Substitutions in a minibinder against glutathione S-transferase U19

The target was glutathione S-transferase U19, from an enzyme family known for attaching glutathione to reactive compounds. The site combined several loops with neighbouring helices, including the one at the target's C-terminal end.

Target sequence: MANEVILLDFWPSMFGMRTRIALREKGVEFEYREEDLRNKSPLLLQMNPIHKKIPVLIHNGKPVNESIIQVQYIDEVWSHKNPILPSDPYLRAQARFWADFIDKKLYDAQRKVWATKGEEQEAGKKDFIEILKTLESELGDKPYFSGDDFGYVDIALIGFYTWFPAYEKFANFSIESEVPKLIAWVKKCLQRESVAKSLPDPEKVTEFVSELRKKFVPE

Starting binder, 65 residues: QSQTEFFFDLFDSPEKLLRYLGVDPDDPAVTDEQMEDAVMQFFQMFLGGPADDVRAEARQFLKRR

Here is the predicted structure of the unmutated complex.
Amino acid sequence: MANEVILLDFWPSMFGMRTRIALREKGVEFEYREEDLRNKSPLLLQMNPIHKKIPVLIHNGKPVNESIIQVQYIDEVWSHKNPILPSDPYLRAQARFWADFIDKKLYDAQRKVWATKGEEQEAGKKDFIEILKTLESELGDKPYFSGDDFGYVDIALIGFYTWFPAYEKFANFSIESEVPKLIAWVKKCLQRESVAKSLPDPEKVTEFVSELRKKFVPE
Amino acid sequence: QSQTEFFFDLFDSPEKLLRYLGVDPDDPAVTDEQMEDAVMQFFQMFLGGPADDVRAEARQFLKRR
Repeated sequence: MANEVILLDFWPSMFGMRTRIALREKGVEFEYREEDLRNKSPLLLQMNPIHKKIPVLIHNGKPVNESIIQVQYIDEVWSHKNPILPSDPYLRAQARFWADFIDKKLYDAQRKVWATKGEEQEAGKKDFIEILKTLESELGDKPYFSGDDFGYVDIALIGFYTWFPAYEKFANFSIESEVPKLIAWVKKCLQRESVAKSLPDPEKVTEFVSELRKKFVPE
Repeated sequence: QSQTEFFFDLFDSPEKLLRYLGVDPDDPAVTDEQMEDAVMQFFQMFLGGPADDVRAEARQFLKRR
């Protein structure tokens, strides 16, 4: 029974963290391959612009691109274990809406928090906090965004946590002070083995982002 | 984390990054738009946000040439 699963990934990528978590939630064994920038044929040079994205999920030699599509693919292939997306069409649409909201709104705002300065950074910080409060309101009193069980929206969001200390450092604020219920949700997610094994140490991410910031924010 | 060090070495100069991305900056047939496209797609992997904003970052980086 052929079931080869390979994940081409980059360790601080919040996109890659989604796929790591989804595979582990399904109990799928996979070969993790950190992109080898030093090898003879760097992965980025072999991909065209349409297919050039990390993470890449390779299942039995066939590539699946886009992290949020990979999560859906994993949910469909390994459907015997707790579904990541609900079966009800309306609930599926709502889950995809919130993942899309994260990908469009939260990613843009967080970029401004760490990769800019001055007025642009302050505007981004305000937007970032407002977006997190919107997500906190959608979480409500539920244990997870997906309800009683960890699911699609939780997978889409949780990787941002690994960058939170960097955001707090560069924009001088406390995320927990702004969204305490969301931080409680983070702590609950971290108790899951799938999450704990998939997310890098936020301190190491902060070191990485500090160096990356120097490339975009001149002193 | 030698691979992390290599990743950051790509930012040393626009020419280094372009050659890594398979774009020869000394080729007279290569346009400014082609260089911006390559760098923008590379930056998109970790910046996120609207393509026009990321292209502006790529353009700024390429001005170091």

Every structure and every effect on binding here came from computation, not experiment. Each step made substitutions in the binder and was compared with the parent, meaning the best design up to that point.

1. F43V replaced a phenylalanine in binder helix 3 that rested against target F216. In the prediction, it seemed to hurt binding badly, and the starting design remained the parent. The variant could not be placed reliably on the target. Valine was probably too short to fill the ring's space, and it is also less comfortable in a helix.

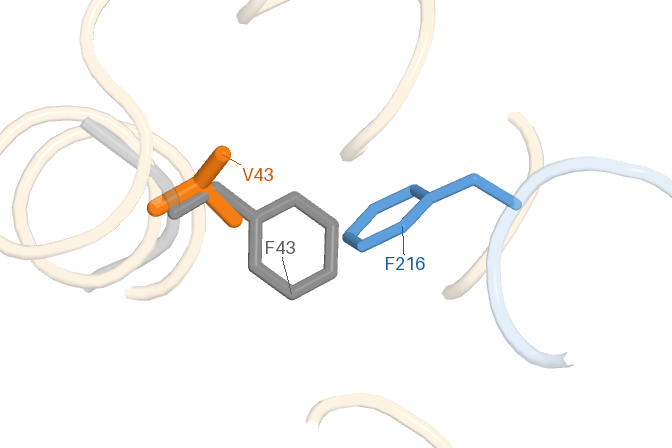
F43V beside target F216, with the old side chain in gray, the new one in orange and the target in blue. These views use one predicted model apiece and draw its polar contacts as dashes; the description keeps to bonds found in a majority of the models.

2. F7W enlarged a helix 1 ring that touched target L37, F208 and L212. Per the model, it probably impaired recognition of the target severely, and it was dropped. No dependable binding arrangement emerged, which suggested that the space between those residues could not take the larger indole.

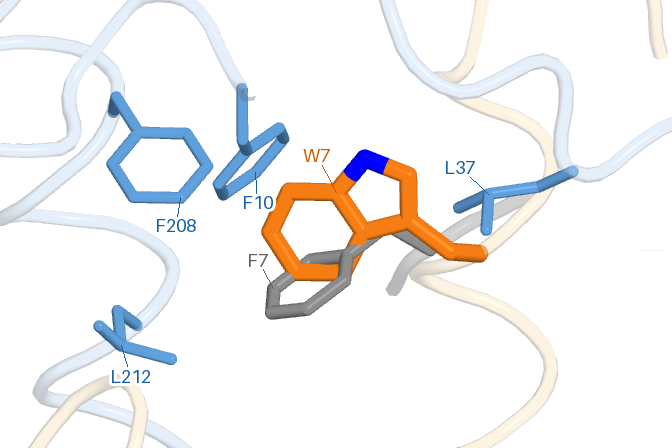
F7W with target F10, L37, F208 and L212.

3. G48E changed a glycine in the loop after binder helix 3 that only grazed target R111. Predicted binding suffered greatly, and the parent was kept. With the variant's placement uncertain, there were no contacts to interpret. The loop may have needed glycine's backbone freedom, or lacked room for a charged side chain.

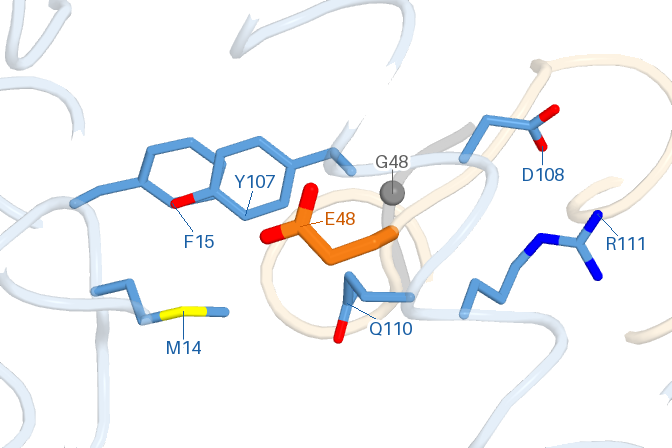
G48E with target residues including Y107, D108 and R111.

4. S2Y/M45Y replaced a serine near the binder's N-terminus that brushed target R38 and a helix 3 methionine with no consistent partner. Carrying both, the modelled complex appeared far less stable than the parent's, so neither was retained. The binder found no convincing position. Added bulk was a plausible cause, but either tyrosine could have been responsible.

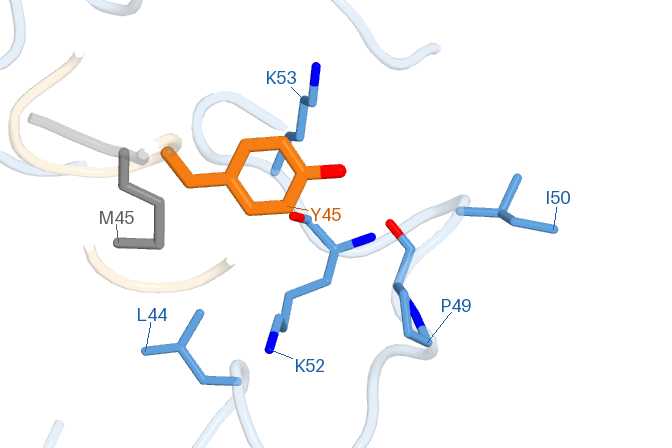
M45Y with target L44, P49, I50, K52 and K53.

5. E57L replaced a helix 4 glutamate that hardly reached target F216. Predicted binding went up sharply, and this variant became the parent. Leucine lay against target R111 and F216, and the binder shifted. Binder F42 now met target L37, while binder M45 touched target K52 and formed a backbone-to-backbone hydrogen bond with target I54. Binder Q3 lost its hydrogen bonds to the backbone of target D36 and L37, and binder F46 left target L212. Leucine likely suited the aromatic ring and the arginine's hydrocarbon stem better than a carboxylate had.

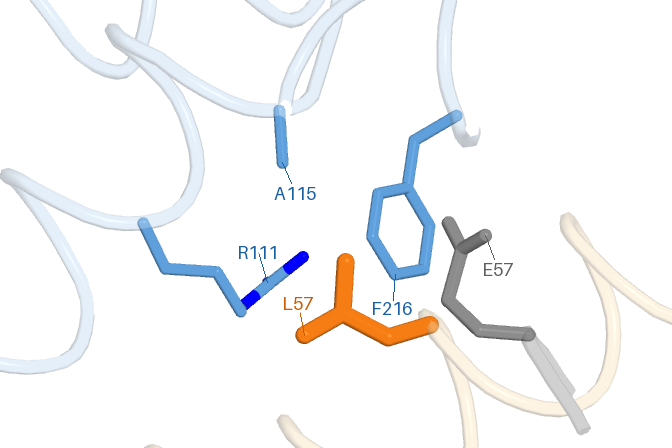
E57L with target R111, A115 and F216.

6. F61L shrank a helix 4 residue that leaned on target F216. The variant showed essentially no change in computed affinity and was not carried forward. Leucine only skimmed target K215 and F216. Binder D53 and L57 gained contacts with target Y107 and W114 respectively, while binder F7 and F11 lost theirs with target F10 and F216. These changes may have cancelled out.

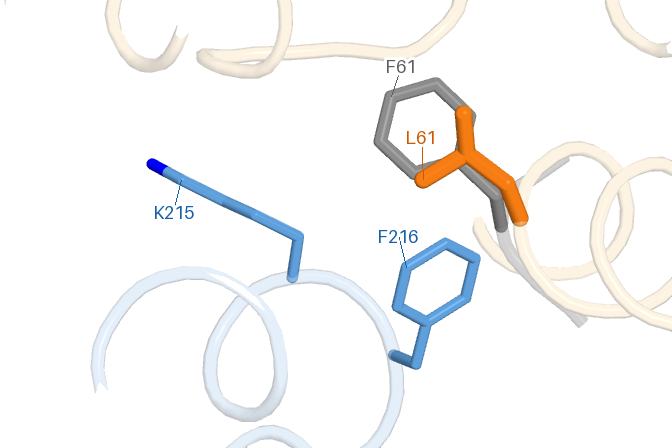
F61L with target K215 and F216.

7. G49A/Q60M altered a loop glycine lightly touching target F15 and Y107, and a helix 4 glutamine that lay on target F216 and hydrogen-bonded to the backbone of target A115 and F216. The pair seemed to hurt predicted binding heavily and was discarded. Alanine met target Y107 and methionine met target T116, but the glutamine's hydrogen bonds were gone. Binder G48 also lost its backbone bond to target Y107, and binder L47 left target W114. Either the missing amide or a disturbed loop could have explained the loss.

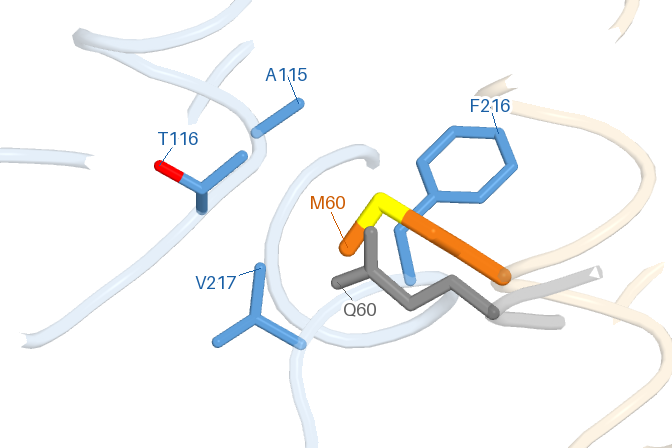
Q60M with target A115, T116, F216 and V217.

8. M45K/F46Y changed two neighbours in helix 3. The methionine had touched target L44 and K52 and bonded through its backbone to target I54, while the phenylalanine had met target F10, E35 and L37. According to the model, recognition was probably much impaired, so the parent stood. The binder sat differently, with lysine forming a salt bridge to target D36 and tyrosine against target W11 and E34. Added polarity at either position may have disfavored the earlier fit.

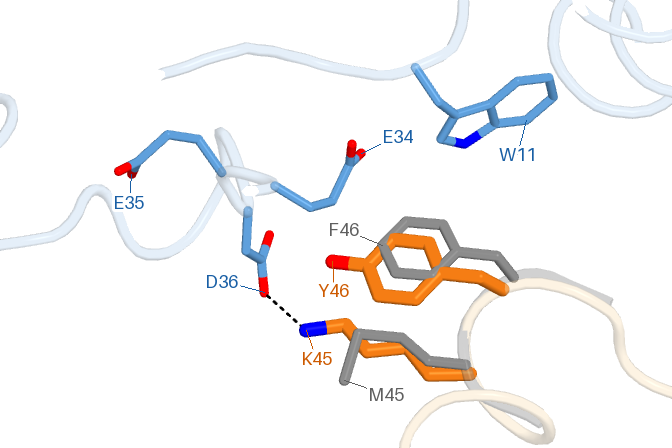
M45K/F46Y with target W11, E34, E35 and D36.

9. F42Y added a hydroxyl to a helix 3 ring that contacted target L37. Here modelled binding suffered severely, and phenylalanine stayed. No trustworthy complex was obtained. Possibly the hydroxyl had no room, or would have been buried without a hydrogen-bond partner.

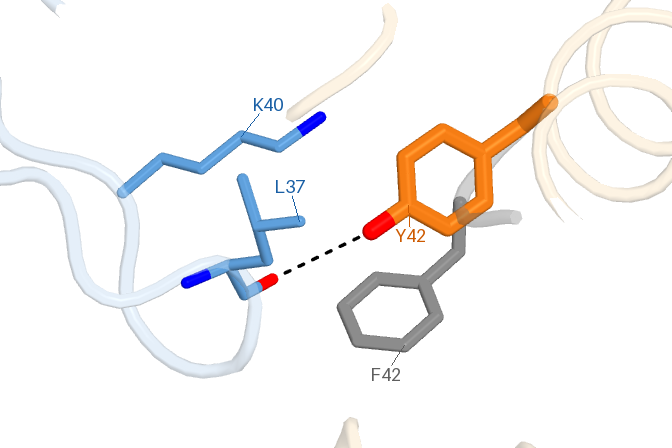
F42Y with target L37 and K40.

10. F8Q/Q44H replaced a helix 1 ring lying across target F208, E211, L212 and K215, and a helix 3 glutamine touching target K53. With this pair, the predicted complex looked much less stable than the parent's, and it was set aside. The binder shifted, bringing the new glutamine against target K53 and I54, with a hydrogen bond to the latter's backbone. Histidine just reached target R38, and binder F11 lost target F216. Removing a hydrophobic contact at position 8 was a likely cause, though Q44H could have contributed.

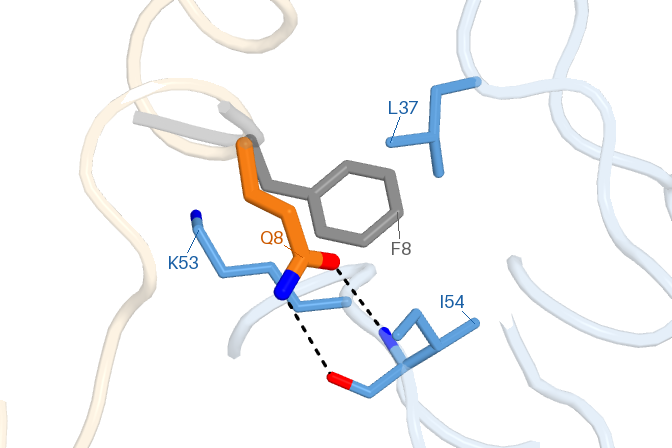
F8Q with target L37, K53 and I54.

11. P50S replaced a loop proline that sat against target Y107. Predicted binding was flat relative to the parent, which was retained. Serine made no lasting contact with the target, so the proline's packing and rigidity apparently contributed little.

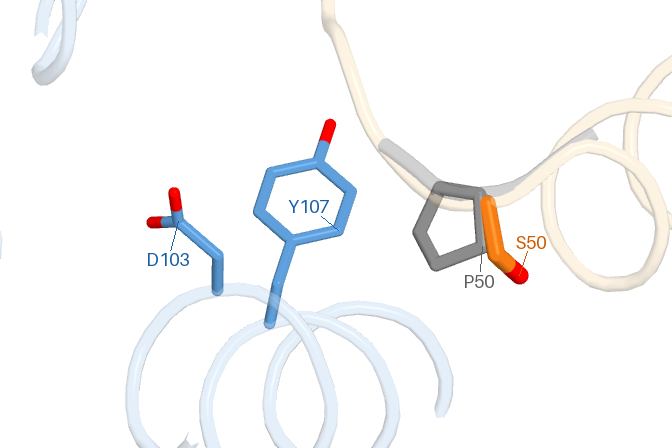
P50S with target D103 and Y107.

12. F8L changed the helix 1 ring that spanned target F208, E211, L212 and K215. The variant showed a gain in predicted affinity and became the parent. Leucine kept the first three contacts. Binder T4 gained a hydrogen bond to target W11 and a contact with target F208, while target W114 exchanged binder L47 for binder L57. A smaller but still hydrophobic side chain may have let helix 1 settle more snugly.

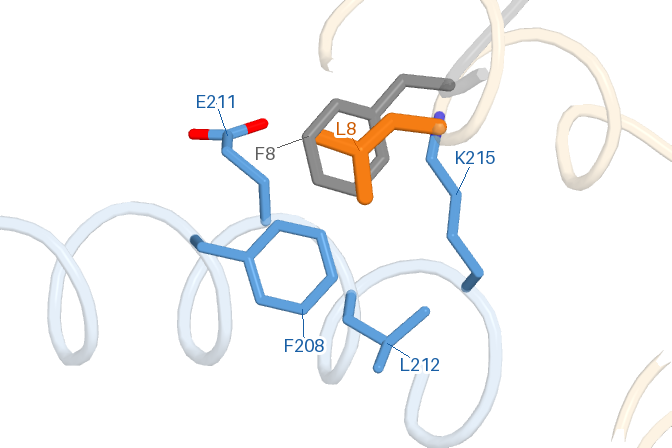
F8L with target F208, E211, L212 and K215.

13. L8N/A56L replaced that leucine, which lay on target F208, E211 and L212, and a helix 4 alanine in faint contact with target R111. In the computation, the pair seemed very damaging to binding and was not kept. Asparagine merely grazed target E211 and K215, binder T4 and F7 both left target F208, and the hydrogen bond to target W11 disappeared. Target R111 gained packing from the new leucine and a salt bridge from binder D53, but these did not compensate. As in step 10, a polar residue at position 8 was suspect but was not tested alone.

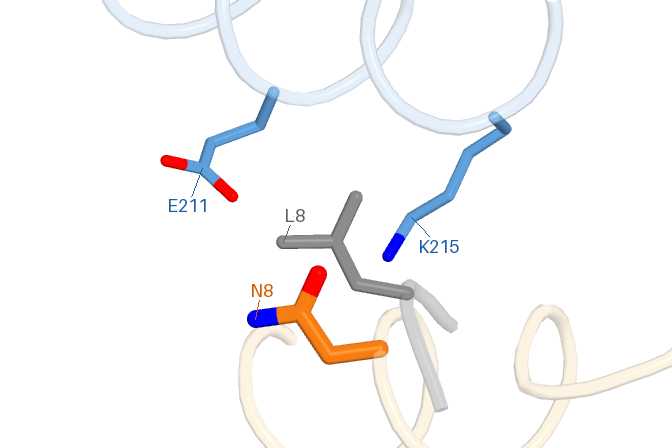
L8N with target E211 and K215.

14. Y20L replaced a helix 2 tyrosine that touched target L37 and L45 and hydrogen-bonded to the backbone of target L37. Per the model, it probably impaired recognition, and tyrosine stayed. Leucine reached only target L45. Elsewhere, binder Q3 met target E34 and binder M45 left target K52. The tyrosine's reach and hydroxyl had likely helped hold this target loop.

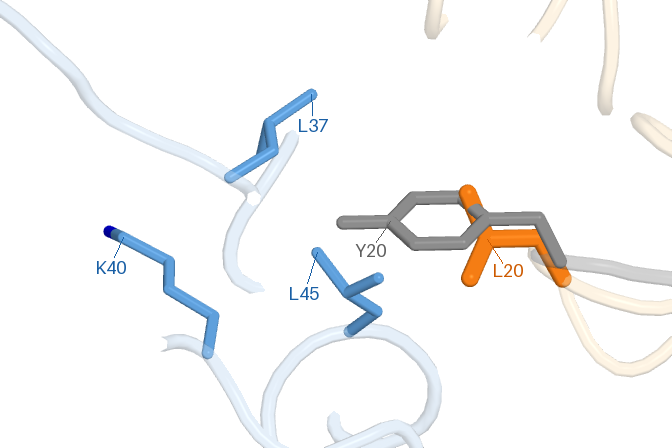
Y20L with target L37, K40 and L45.

15. D53L replaced a helix 4 aspartate that touched target Y107 and D108, close to the latter's negative charge. Predicted binding was essentially unaffected, and the parent was unchanged. Leucine contacted only target D108, and binder L47 lost target L212. Any relief of repulsion may have been offset by lost packing and by placing a greasy group against a carboxylate.

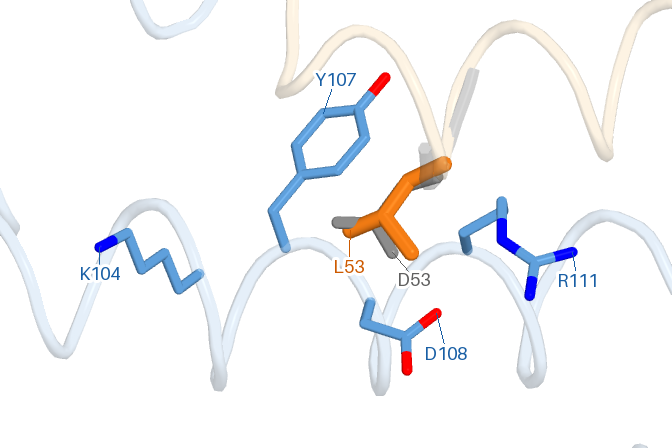
D53L with target K104, Y107, D108 and R111.

16. T4F replaced a helix 1 threonine that hydrogen-bonded to target W11 and touched target F208. Carrying it, the computed complex appeared less stable than the parent's, so threonine remained. Phenylalanine still met target F208 but could not make the hydrogen bond, which probably accounted for the decline. Binder L47 also left target L212, while binder D53 gained a backbone hydrogen bond to target R111.

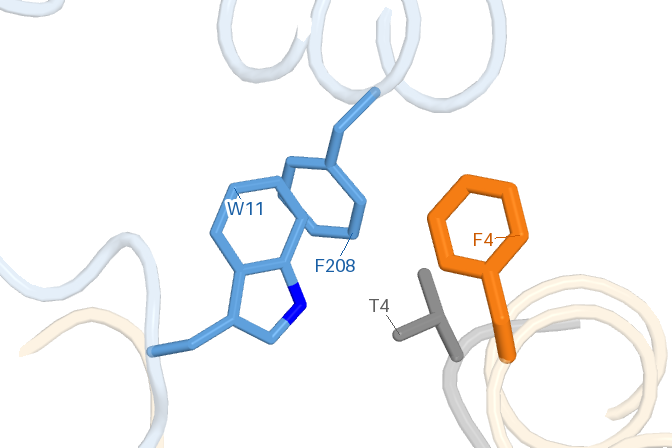
T4F with target W11 and F208.

17. F6I/D53T changed a helix 1 ring resting on target L37 and R38, and the helix 4 aspartate beside target Y107 and D108. Predicted binding rose relative to the parent, and both were kept. Isoleucine preserved the ring's partners, while threonine touched target Y107, D108 and R111 and hydrogen-bonded to that aspartate. Binder Q3 gained a hydrogen bond to target D36, and binder Y20 and F43 met target L44 and W114 respectively, although some contacts with target L212 and K52 were lost. Trading repulsion for a hydrogen bond could explain the contrast with D53L, but the share due to F6I was unknown.

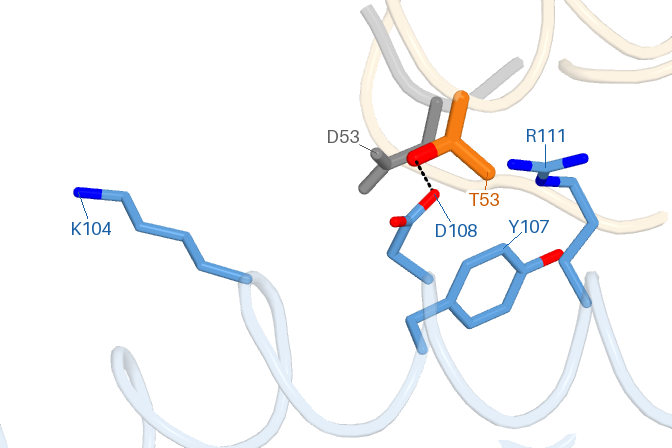
D53T with target K104, Y107, D108 and R111.

The best design overall carried F6I/F8L/D53T/E57L and was predicted to bind far better than the start, with a confidently modelled interface.

Final sequence: QSQTEIFLDLFDSPEKLLRYLGVDPDDPAVTDEQMEDAVMQFFQMFLGGPADTVRALARQFLKRR

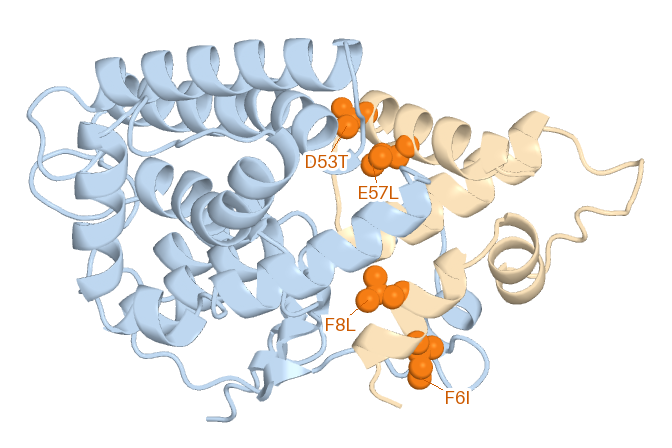
The final complex, with the target in pale blue, the binder in pale orange and the side chains of F6I/F8L/D53T/E57L as orange spheres.

Taken together, the predictions favored well-fitted hydrophobic side chains against target F208, L212 and F216 and around target L37. On the binder, that meant leucine at 8 and 57 and phenylalanine at 7, 42 and 43. They also favored hydroxyl-bearing residues where a partner was available: threonine at 4 for target W11, tyrosine at 20 for the backbone of target L37 and, tested only alongside isoleucine at 6, threonine at 53 for target D108. Binder positions 50 and 61 tolerated the substitutions tried.

The predictions argued against a larger ring at binder position 7, a hydroxyl on the ring at 42, a short side chain at 43, and glutamate at 48 or 57. With less certainty, because the evidence came from paired substitutions, they favored keeping binder M45, F46, G49 and Q60 and avoiding polar residues at position 8.